The target is aspartyl-tRNA amidotransferase subunit B from Emdodecavirus, possibly a single domain of it.

Target sequence: MSTIYSKIKADFIGARKKRIQLNVSLLSTVIGEMDNEASRAKTGSKEVSDEVAIKVLKKFSSNLEEVINLSKNDIVRDGDPEIEKIIIDSYLPKQLTEDELRAAIKTSGFTSMKDIMAFLKANHAGLYDGKMASQIAKEFA

Starting minibinder sequence: SSVKATEKQKETFVNGVLNARKLGKRARKEIKRSLEKLVERPRLSMEALERAMERLEKKLHKKGLMSPADIWTIMKKIKAMFRKLMASA

Co-folded model of the target and the binder:
Amino acid sequence: MSTIYSKIKADFIGARKKRIQLNVSLLSTVIGEMDNEASRAKTGSKEVSDEVAIKVLKKFSSNLEEVINLSKNDIVRDGDPEIEKIIIDSYLPKQLTEDELRAAIKTSGFTSMKDIMAFLKANHAGLYDGKMASQIAKEFA
Amino acid sequence: SSVKATEKQKETFVNGVLNARKLGKRARKEIKRSLEKLVERPRLSMEALERAMERLEKKLHKKGLMSPADIWTIMKKIKAMFRKLMASA
């Protein structure tokens, strides 16, 4: 079973061979951040877990959204962040929509914030926005 | 091409970048120094920006002052804000 990290590294090598400089620059930076985060976890492993990779990818996606919003009303703007965000988001596993998350919490039967968040972590780790999950969980608590 | 900006426009740009994200004290100092040096040039250009960004990016990486993701992000914000400065001058 390949990891998200290993797929990104393979795509980086492919982008270098094809001289797709936007992808090369983006993916090399992503790999560097994943390596940094894995080192911070004190594993010493060169393998980056999918949990770490998802955390990093979500950080990049959020940061790119900030850049996109900064320029969205400019007459002359760089379209690269929009392309980069599409690329980043393509590596993320399918995220639960607000409705899917609400349904999962409802089906769980849990009614405390603590139990709901533990349930989501146990069953859907990395597949939801933590802020949105907290807001929705308040509806059932 | 190149433009000449007012002191207020230069200050707005530098402060805008420094306030765009929470920055560690050392990172903030390095970014501020680099941007002030850039905007004190007789004329502002995208070419000068690109050279300044390249030097700043390398320094932030070398000194370990920001994560790769945060360096990537701040560089994009600097570029976008500098374009606004160029357009307004």
């Amino acid at each position: 079973m390949s990891t998200i990290y290993s797929k990104i590294k393979a795509d980086f090598i492919g982008a270098r061979k094809k001289r797709i400089q936007l992808n090369v620059s983006l993916l090399s930076t992503v790999i560097g951040e994943m390596d940094n985060e894995a080192s911070r976890a004190k594993t010493g492993s060169k393998e980056v877990s999918d949990e770490v990779a998802i955390k990093v990818l979500k950080k990049f996606s959020s940061n790119l959204e900030e850049v996109i919003n900064l320029s969205k009303n400019d007459i002359v703007r760089d379209g690269d962040p929009e392309i980069e965000k599409i690329i980043i988001d393509s590596y993320l596993p399918k995220q639960l929509t607000e409705d899917e998350l609400r349904a999962a919490i409802k089906t769980s039967g849990f009614t405390s914030m603590k139990d709901i968040m533990a349930f989501l972590k146990a069953n859907h780790a990395g597949l939801y926005d933590g802020k949105m999950a907290s807001q929705i969980a308040k509806e059932f608590a | 091409s190149s433009v000449k900006a007012t002191e207020k426009q230069k200050e707005t740009f530098v402060n805008g970048v420094l306030n765009a994200r929470k920055l560690g004290k050392r990172a903030r100092k390095e970014i501020k120094r680099s941007l002030e040096k850039l905007v004190e040039r007789p004329r502002l250009s995208m070419e000068a920006l690109e050279r300044a960004m390249e030097r700043l990016e390398k320094k932030l990486h070398k000194k370990g002052l920001m994560s790769p993701a945060d360096i990537w992000t701040i560089m994009k914000k600097i570029k976008a804000m500098f374009r606004k400065l160029m357009a307004s001058a």

Every structure here is a model, and each effect on binding comes from a calculation rather than an experiment.

Problem: In the binder's fourth helix, K77 lies against target E66, V67 and L70 and forms a salt bridge with E66. What does K77I do?

Solution: Predicted affinity increases, and this mutant becomes the parent, the design on which further changes are made. I77 touches only target L70, giving up the salt bridge. A short, uncharged side chain probably suits this leucine better than a long, charged one.

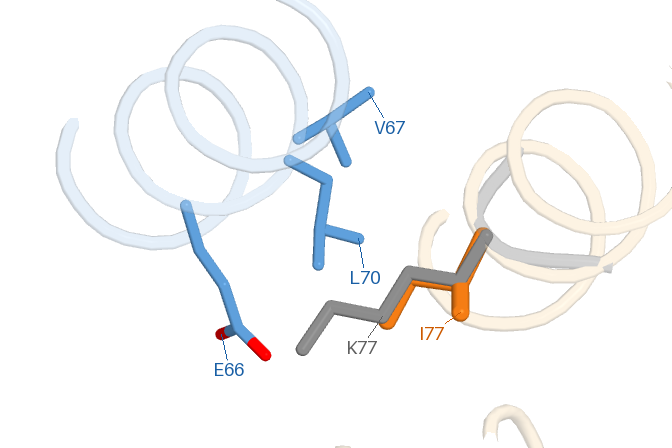
K77I beside target E66, V67 and L70, with the old side chain gray, the new one orange and target residues blue. Only one of the repeated predictions is pictured each time, with dashes for its possible hydrogen bonds; the text follows the consensus of the predictions, so the two can differ.

Problem: Further along that helix, binder K84 rests on target D74, pairs with its charge and hydrogen-bonds to the backbone of target L70. How does K84H fare?

Solution: It scores far below the parent and is discarded. H84 still touches D74 and hydrogen-bonds to it, but the salt bridge and backbone bond disappear, as does binder P68's contact with target E33. These losses alone may not explain so large a drop.

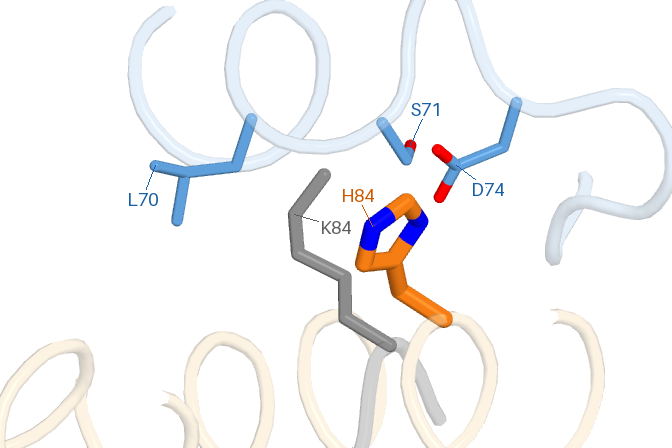
K84H with target L70, S71 and D74.

Problem: Binder R21, in a loop, hydrogen-bonds to target N63 and forms a salt bridge with E66, while binder I77 touches target L70. What happens with R21E and I77V together?

Solution: Predicted affinity decreases sharply, so neither is kept. V77 still meets L70, but E21 loses the arginine's bonds and puts a negative charge near E66. Binder P68 also leaves target E33. Charge repulsion is the likeliest cause, although the changes are not tested separately.

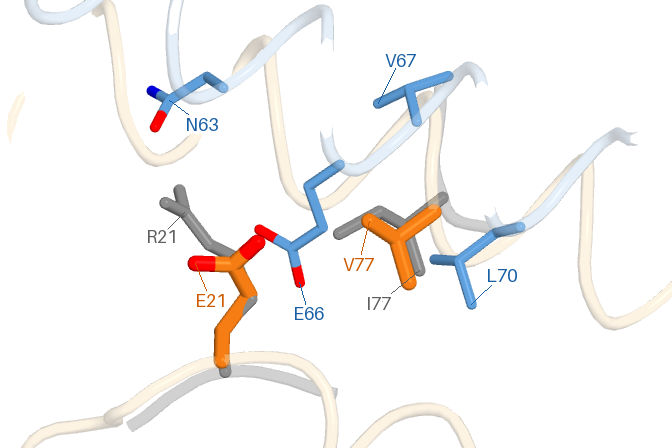
R21E and I77V with target N63, E66, V67 and L70.

Problem: Binder A20, in the first helix, only grazes target E66, and binder P68, in the fourth, sits against target E33. What is the effect of A20D with P68V?

Solution: The pair is predicted to be damaging, and the parent stays. D20 makes no lasting contact, while V68 gains a backbone hydrogen bond with E33. Binder K76 and K79 form salt bridges with target D78, but binder R21 loses its bond to target N63 and binder K84 rests less closely on target D74. An aspartate near E66 may be unfavorable, though either change could be responsible.

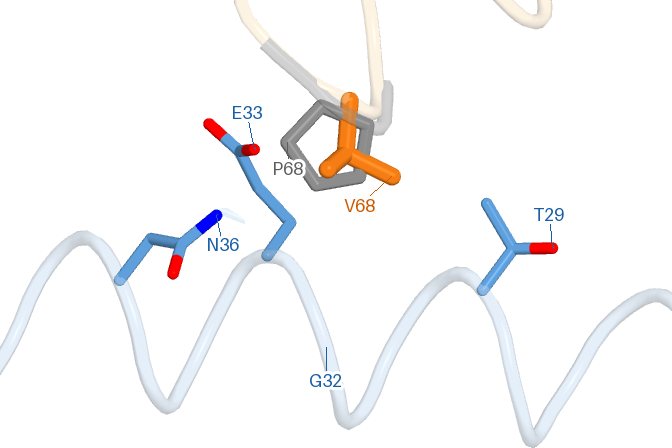
P68V with target T29, G32, E33 and N36.

Problem: Binder K62, in the third helix, has no stable contact with the target. Binder A69, in the fourth, nestles against target E33, K59 and F60, with a backbone hydrogen bond to E33. How do K62R and A69I compare with the parent?

Solution: The mutant scores above it, and both changes carry forward. R62 makes no stable contact either, and I69 touches the same residues as alanine, without the hydrogen bond. Binder R21 and R83 settle against target E66 and D78, respectively, while binder P68, D70 and W72 lose contacts with target E33, K59 and E84. Isoleucine may fill the space by F60 more fully, but the gain belongs to the pair.

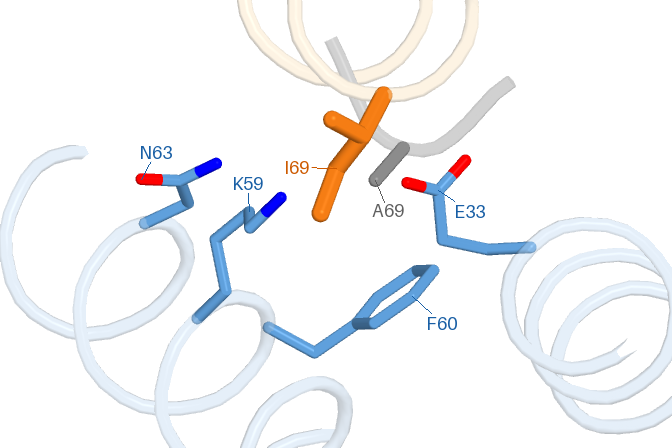
A69I with target E33, K59, F60 and N63.

Problem: Binder K84 still has its salt bridge to target D74 and its hydrogen bond to the backbone of target L70. What does K84P do?

Solution: The change is predicted to be tolerated, with no clear gain, so lysine stays. P84 merely brushes D74. The lysine's bonds therefore seem dispensable, and the contacts leave the histidine result unexplained.

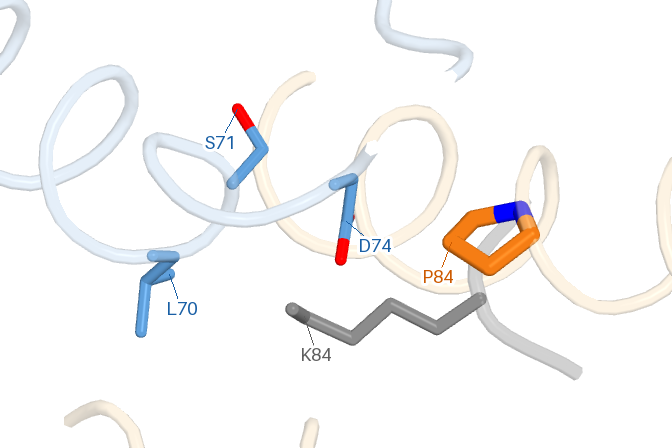
K84P with target L70, S71 and D74.

Problem: Binder P68 now only skims target E33 and N36, and binder A80, on the same helix, makes no lasting contact. What follows from P68I with A80V?

Solution: The combination is predicted to be advantageous and becomes the parent. I68 lies against target G32, and V80 reaches target L70 and S71. Binder M81 also meets L70, and binder I69 regains the backbone bond to target E33, though binder R21 loses its bond to target N63. Added nonpolar contact plausibly helps, but neither change can be credited alone.

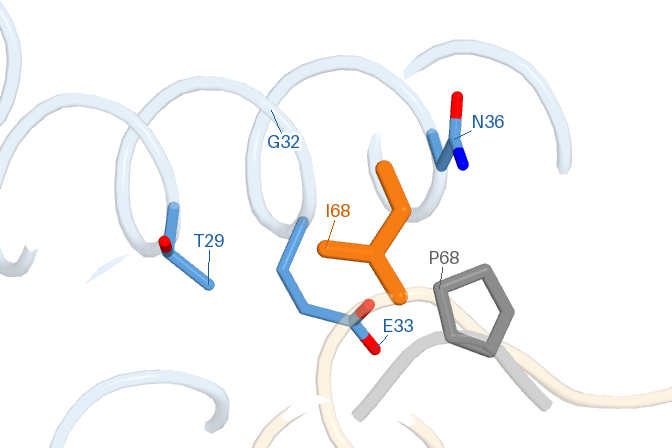
P68I with target T29, G32, E33 and N36.

Problem: Binder R43 sits in a loop and has no regular partner on the target. Does R43S matter?

Solution: Predicted affinity is essentially unchanged, and the parent is retained. S43 makes no lasting contact either, as expected for a position away from the interface.

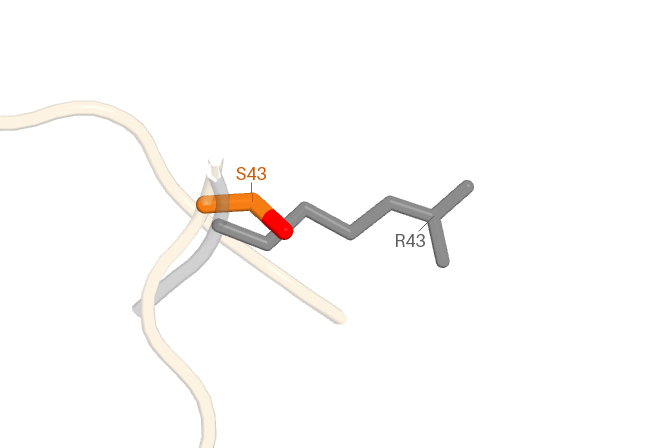
R43S, with no target residue near enough to be drawn.

Problem: Binder I68 touches target G32, and binder I69 lies against target E33, K59 and F60, with a backbone bond to E33. What do I68Y and I69K do together?

Solution: Predicted affinity decreases, and both are dropped. Y68 keeps G32 and adds contact and a backbone bond with E33. K69 retains the isoleucine's contacts and reaches target N63. Binder R21 and W72 also regain contacts with N63 and target E84, so the contacts alone do not explain the decline. A positive charge beside target K59 and the nonpolar F60 may be costly, although tyrosine could contribute.

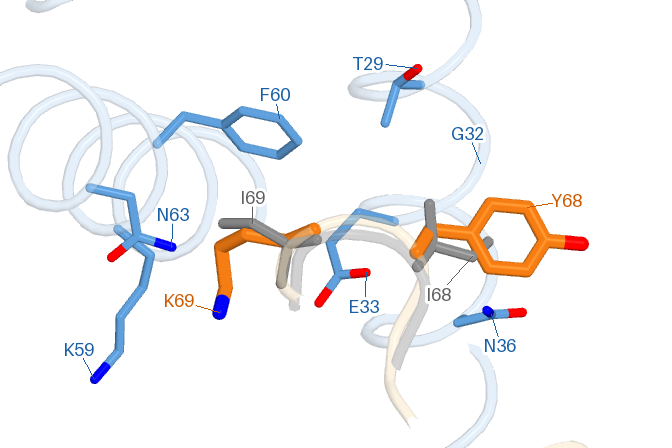
I68Y and I69K with target T29, G32, E33, N36, K59, F60 and N63.

Problem: Binder I68 rests on target G32. Toward the other end of the helix, binder R83 leans on target D78 and forms a salt bridge with it. How does I68P with R83L fare?

Solution: It scores about level with the parent and is not adopted. P68 hardly reaches target E33 and N36, binder I69 loses its backbone bond, and L83 lies against target R77 and D78. Binder K79 takes over the salt bridge to D78 and binder R21 bonds to target N63, which may offset the losses.

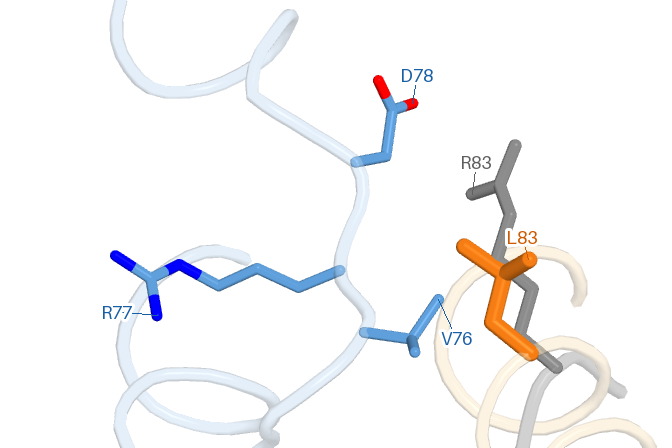
R83L with target V76, R77 and D78.

Problem: Binder I77 touches target L70. What happens when it is changed by I77T?

Solution: Threonine is predicted to be tolerated, but brings no improvement and is not kept. T77 still meets L70. Both side chains are uncharged and branch close to the backbone, so those features may matter more here than being wholly nonpolar.

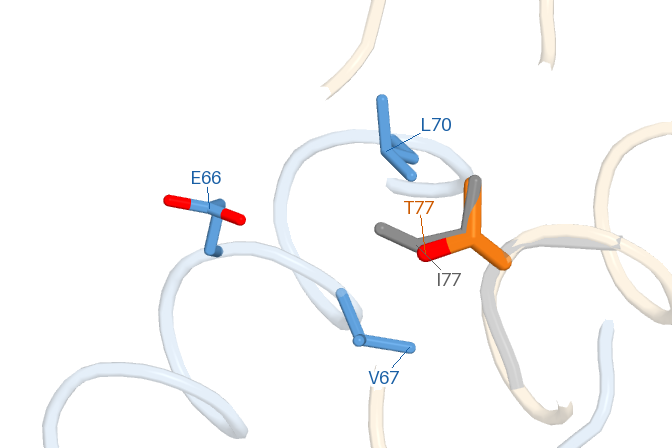
I77T with target E66, V67 and L70.

Problem: Binder K76 runs along target L64 and V67 and forms a salt bridge with target E84, while binder I77 meets target L70. What is the effect of K76R with I77R?

Solution: This mutant scores below the parent and is set aside. R76 keeps V67 and the salt bridge but loses L64, and R77 still touches L70. A long, charged residue at 77 may be unfavorable, as the starting lysine suggests, but the lost L64 contact could also matter.

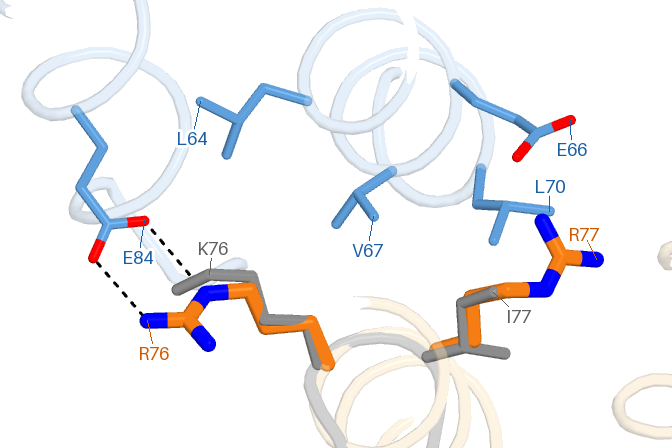
K76R and I77R with target L64, E66, V67, L70 and E84.

Problem: Binder V80 sits against target L70 and S71. What does V80I do?

Solution: Predicted affinity holds steady, and valine remains. I80 keeps those contacts and extends to target V67. The site apparently has room for an extra methyl group but gains little from it.

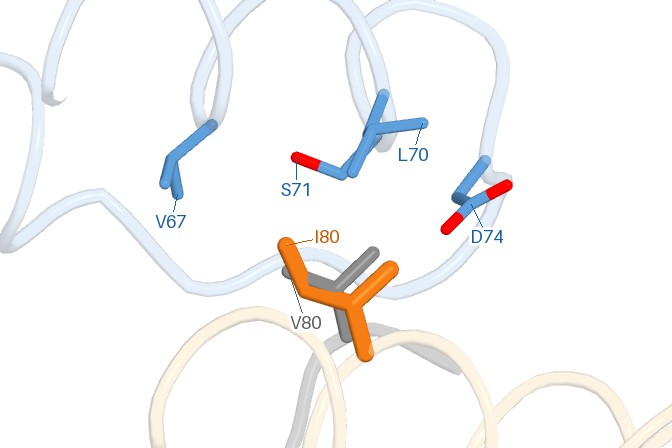
V80I with target V67, L70, S71 and D74.

Problem: Binder I69 contacts target E33, K59 and F60 and has a backbone bond to E33. How does I69V compare?

Solution: It scores much like the parent, which stays in place. V69 preserves these interactions, while binder I68 gains contact and a backbone bond with E33, and binder R21 bonds to target N63. The full length of isoleucine seems unnecessary.

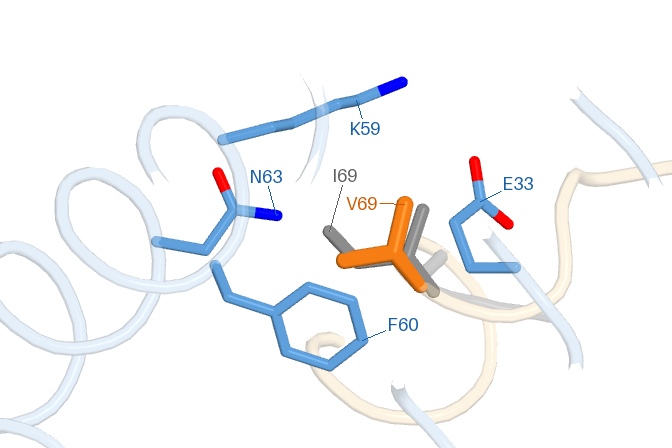
I69V with target E33, K59, F60 and N63.

Problem: Binder K84 pairs with target D74 and bonds to the backbone of target L70. What comes of K84R?

Solution: The change is predicted to be neutral and is not carried forward. R84 reproduces the lysine's interactions, as another long, positive side chain readily can, and binder R21 regains its bond to target N63.

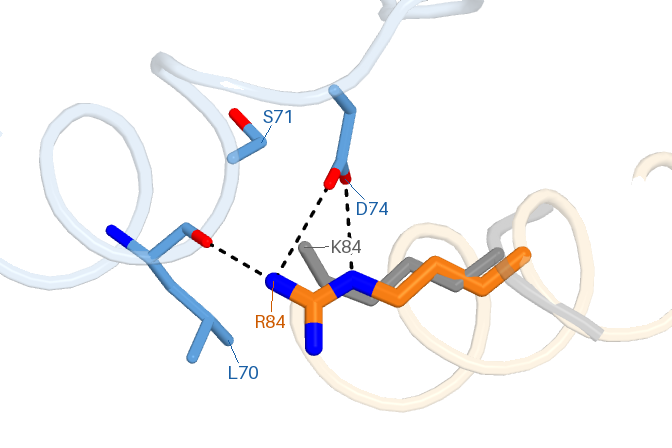
K84R with target L70, S71 and D74.

Problem: Binder W72, in the fourth helix, lies against target L26, T29, F60 and L64. What does W72G do?

Solution: It is predicted to be damaging, so tryptophan stays. G72 makes no lasting contact. Binder I68 loses target G32 and binder I69 loses its backbone bond to target E33, although binder R21 bonds to target N63. Removing the ring probably leaves a largely nonpolar patch uncovered, and glycine may also loosen the helix.

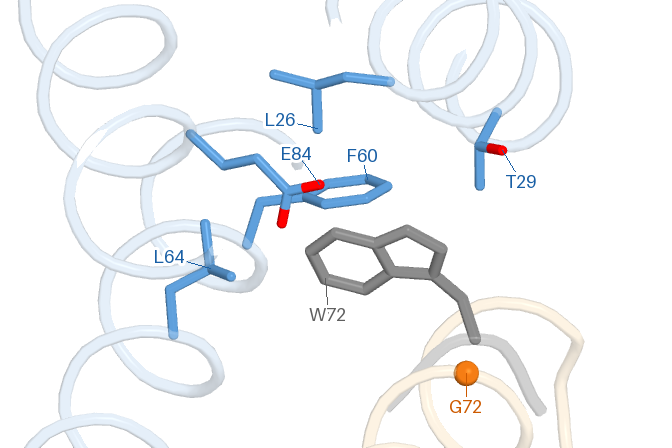
W72G with target L26, T29, F60, L64 and E84.

Problem: Binder I69 meets target E33, K59 and F60, and binder W72 covers target L26, T29, F60 and L64. What happens with I69A and W72F together?

Solution: Predicted affinity barely moves, and the parent is kept. A69 and F72 retain the contacts of the residues they replace. Binder I68 gains target T29 and a backbone bond with E33, and binder R21 bonds to target N63. A smaller aromatic ring appears sufficient, and alanine's adequacy here cautions against crediting I69 alone for the earlier gain.

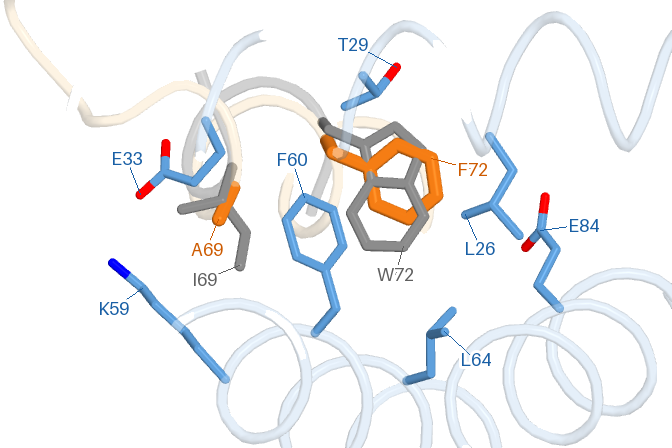
I69A and W72F with target L26, T29, E33, K59, F60, L64 and E84.

Problem: Binder I68 touches target G32, and binder W72 covers the patch around target F60. How does I68F with W72F fare?

Solution: The pair is predicted to be tolerated, without an advantage, and is not taken up. F68 keeps G32 and adds contact and a backbone bond with target E33. F72 holds the tryptophan's contacts and also reaches target E84. Position 68 evidently can accommodate a ring, which points tentatively to lysine as the problem in the I68Y and I69K mutant.

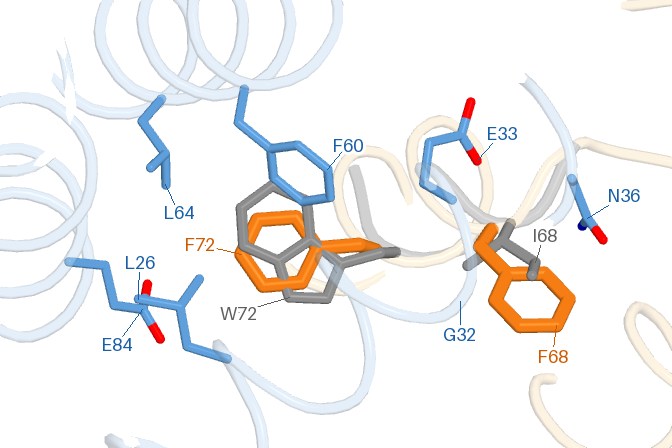
I68F and W72F with target L26, G32, E33, N36, F60, L64 and E84.

The best design overall carries K62R, P68I, A69I, K77I and A80V. It scores far above the starting design, and its interface is predicted with confidence.

Final sequence: SSVKATEKQKETFVNGVLNARKLGKRARKEIKRSLEKLVERPRLSMEALERAMERLEKKLHRKGLMSIIDIWTIMKIIKVMFRKLMASA

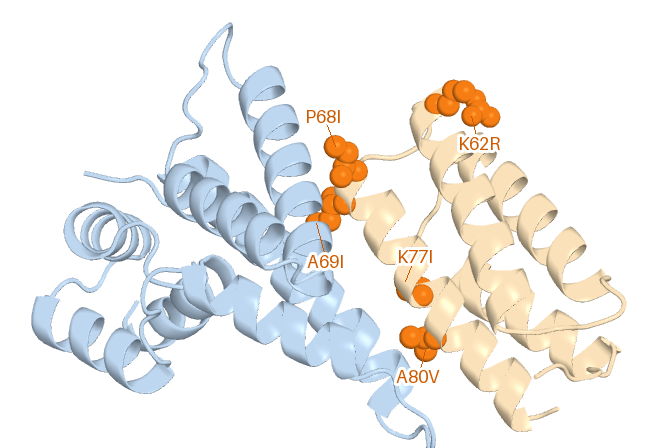
The final complex, with the target pale blue, the binder pale orange and side chains that differ from the start as orange spheres.

The predictions favor a binder that lays its fourth helix along the target's mostly helical surface. Binder position 72 needs an aromatic ring, tryptophan or phenylalanine, over target L26, T29, F60 and L64. Position 69 suits a small or branched nonpolar residue beside target F60, while 68 is more permissive. Around target L70, the predictions favor isoleucine or threonine at binder 77 and valine or isoleucine at 80.

Polar contacts complete the modelled interface: binder R21 pairs with target E66, binder K76 with target E84, and binder T73, which is never varied, hydrogen-bonds to target N63. The salt bridges from binder 83 and 84 to target D78 and D74 appear replaceable.

The clearest things to avoid are glycine at binder 72, histidine at 84 and lysine at 77. Acidic residues at 20 or 21, lysine at 69 and arginine at 76 or 77 are also suspect, although each is seen only alongside another change.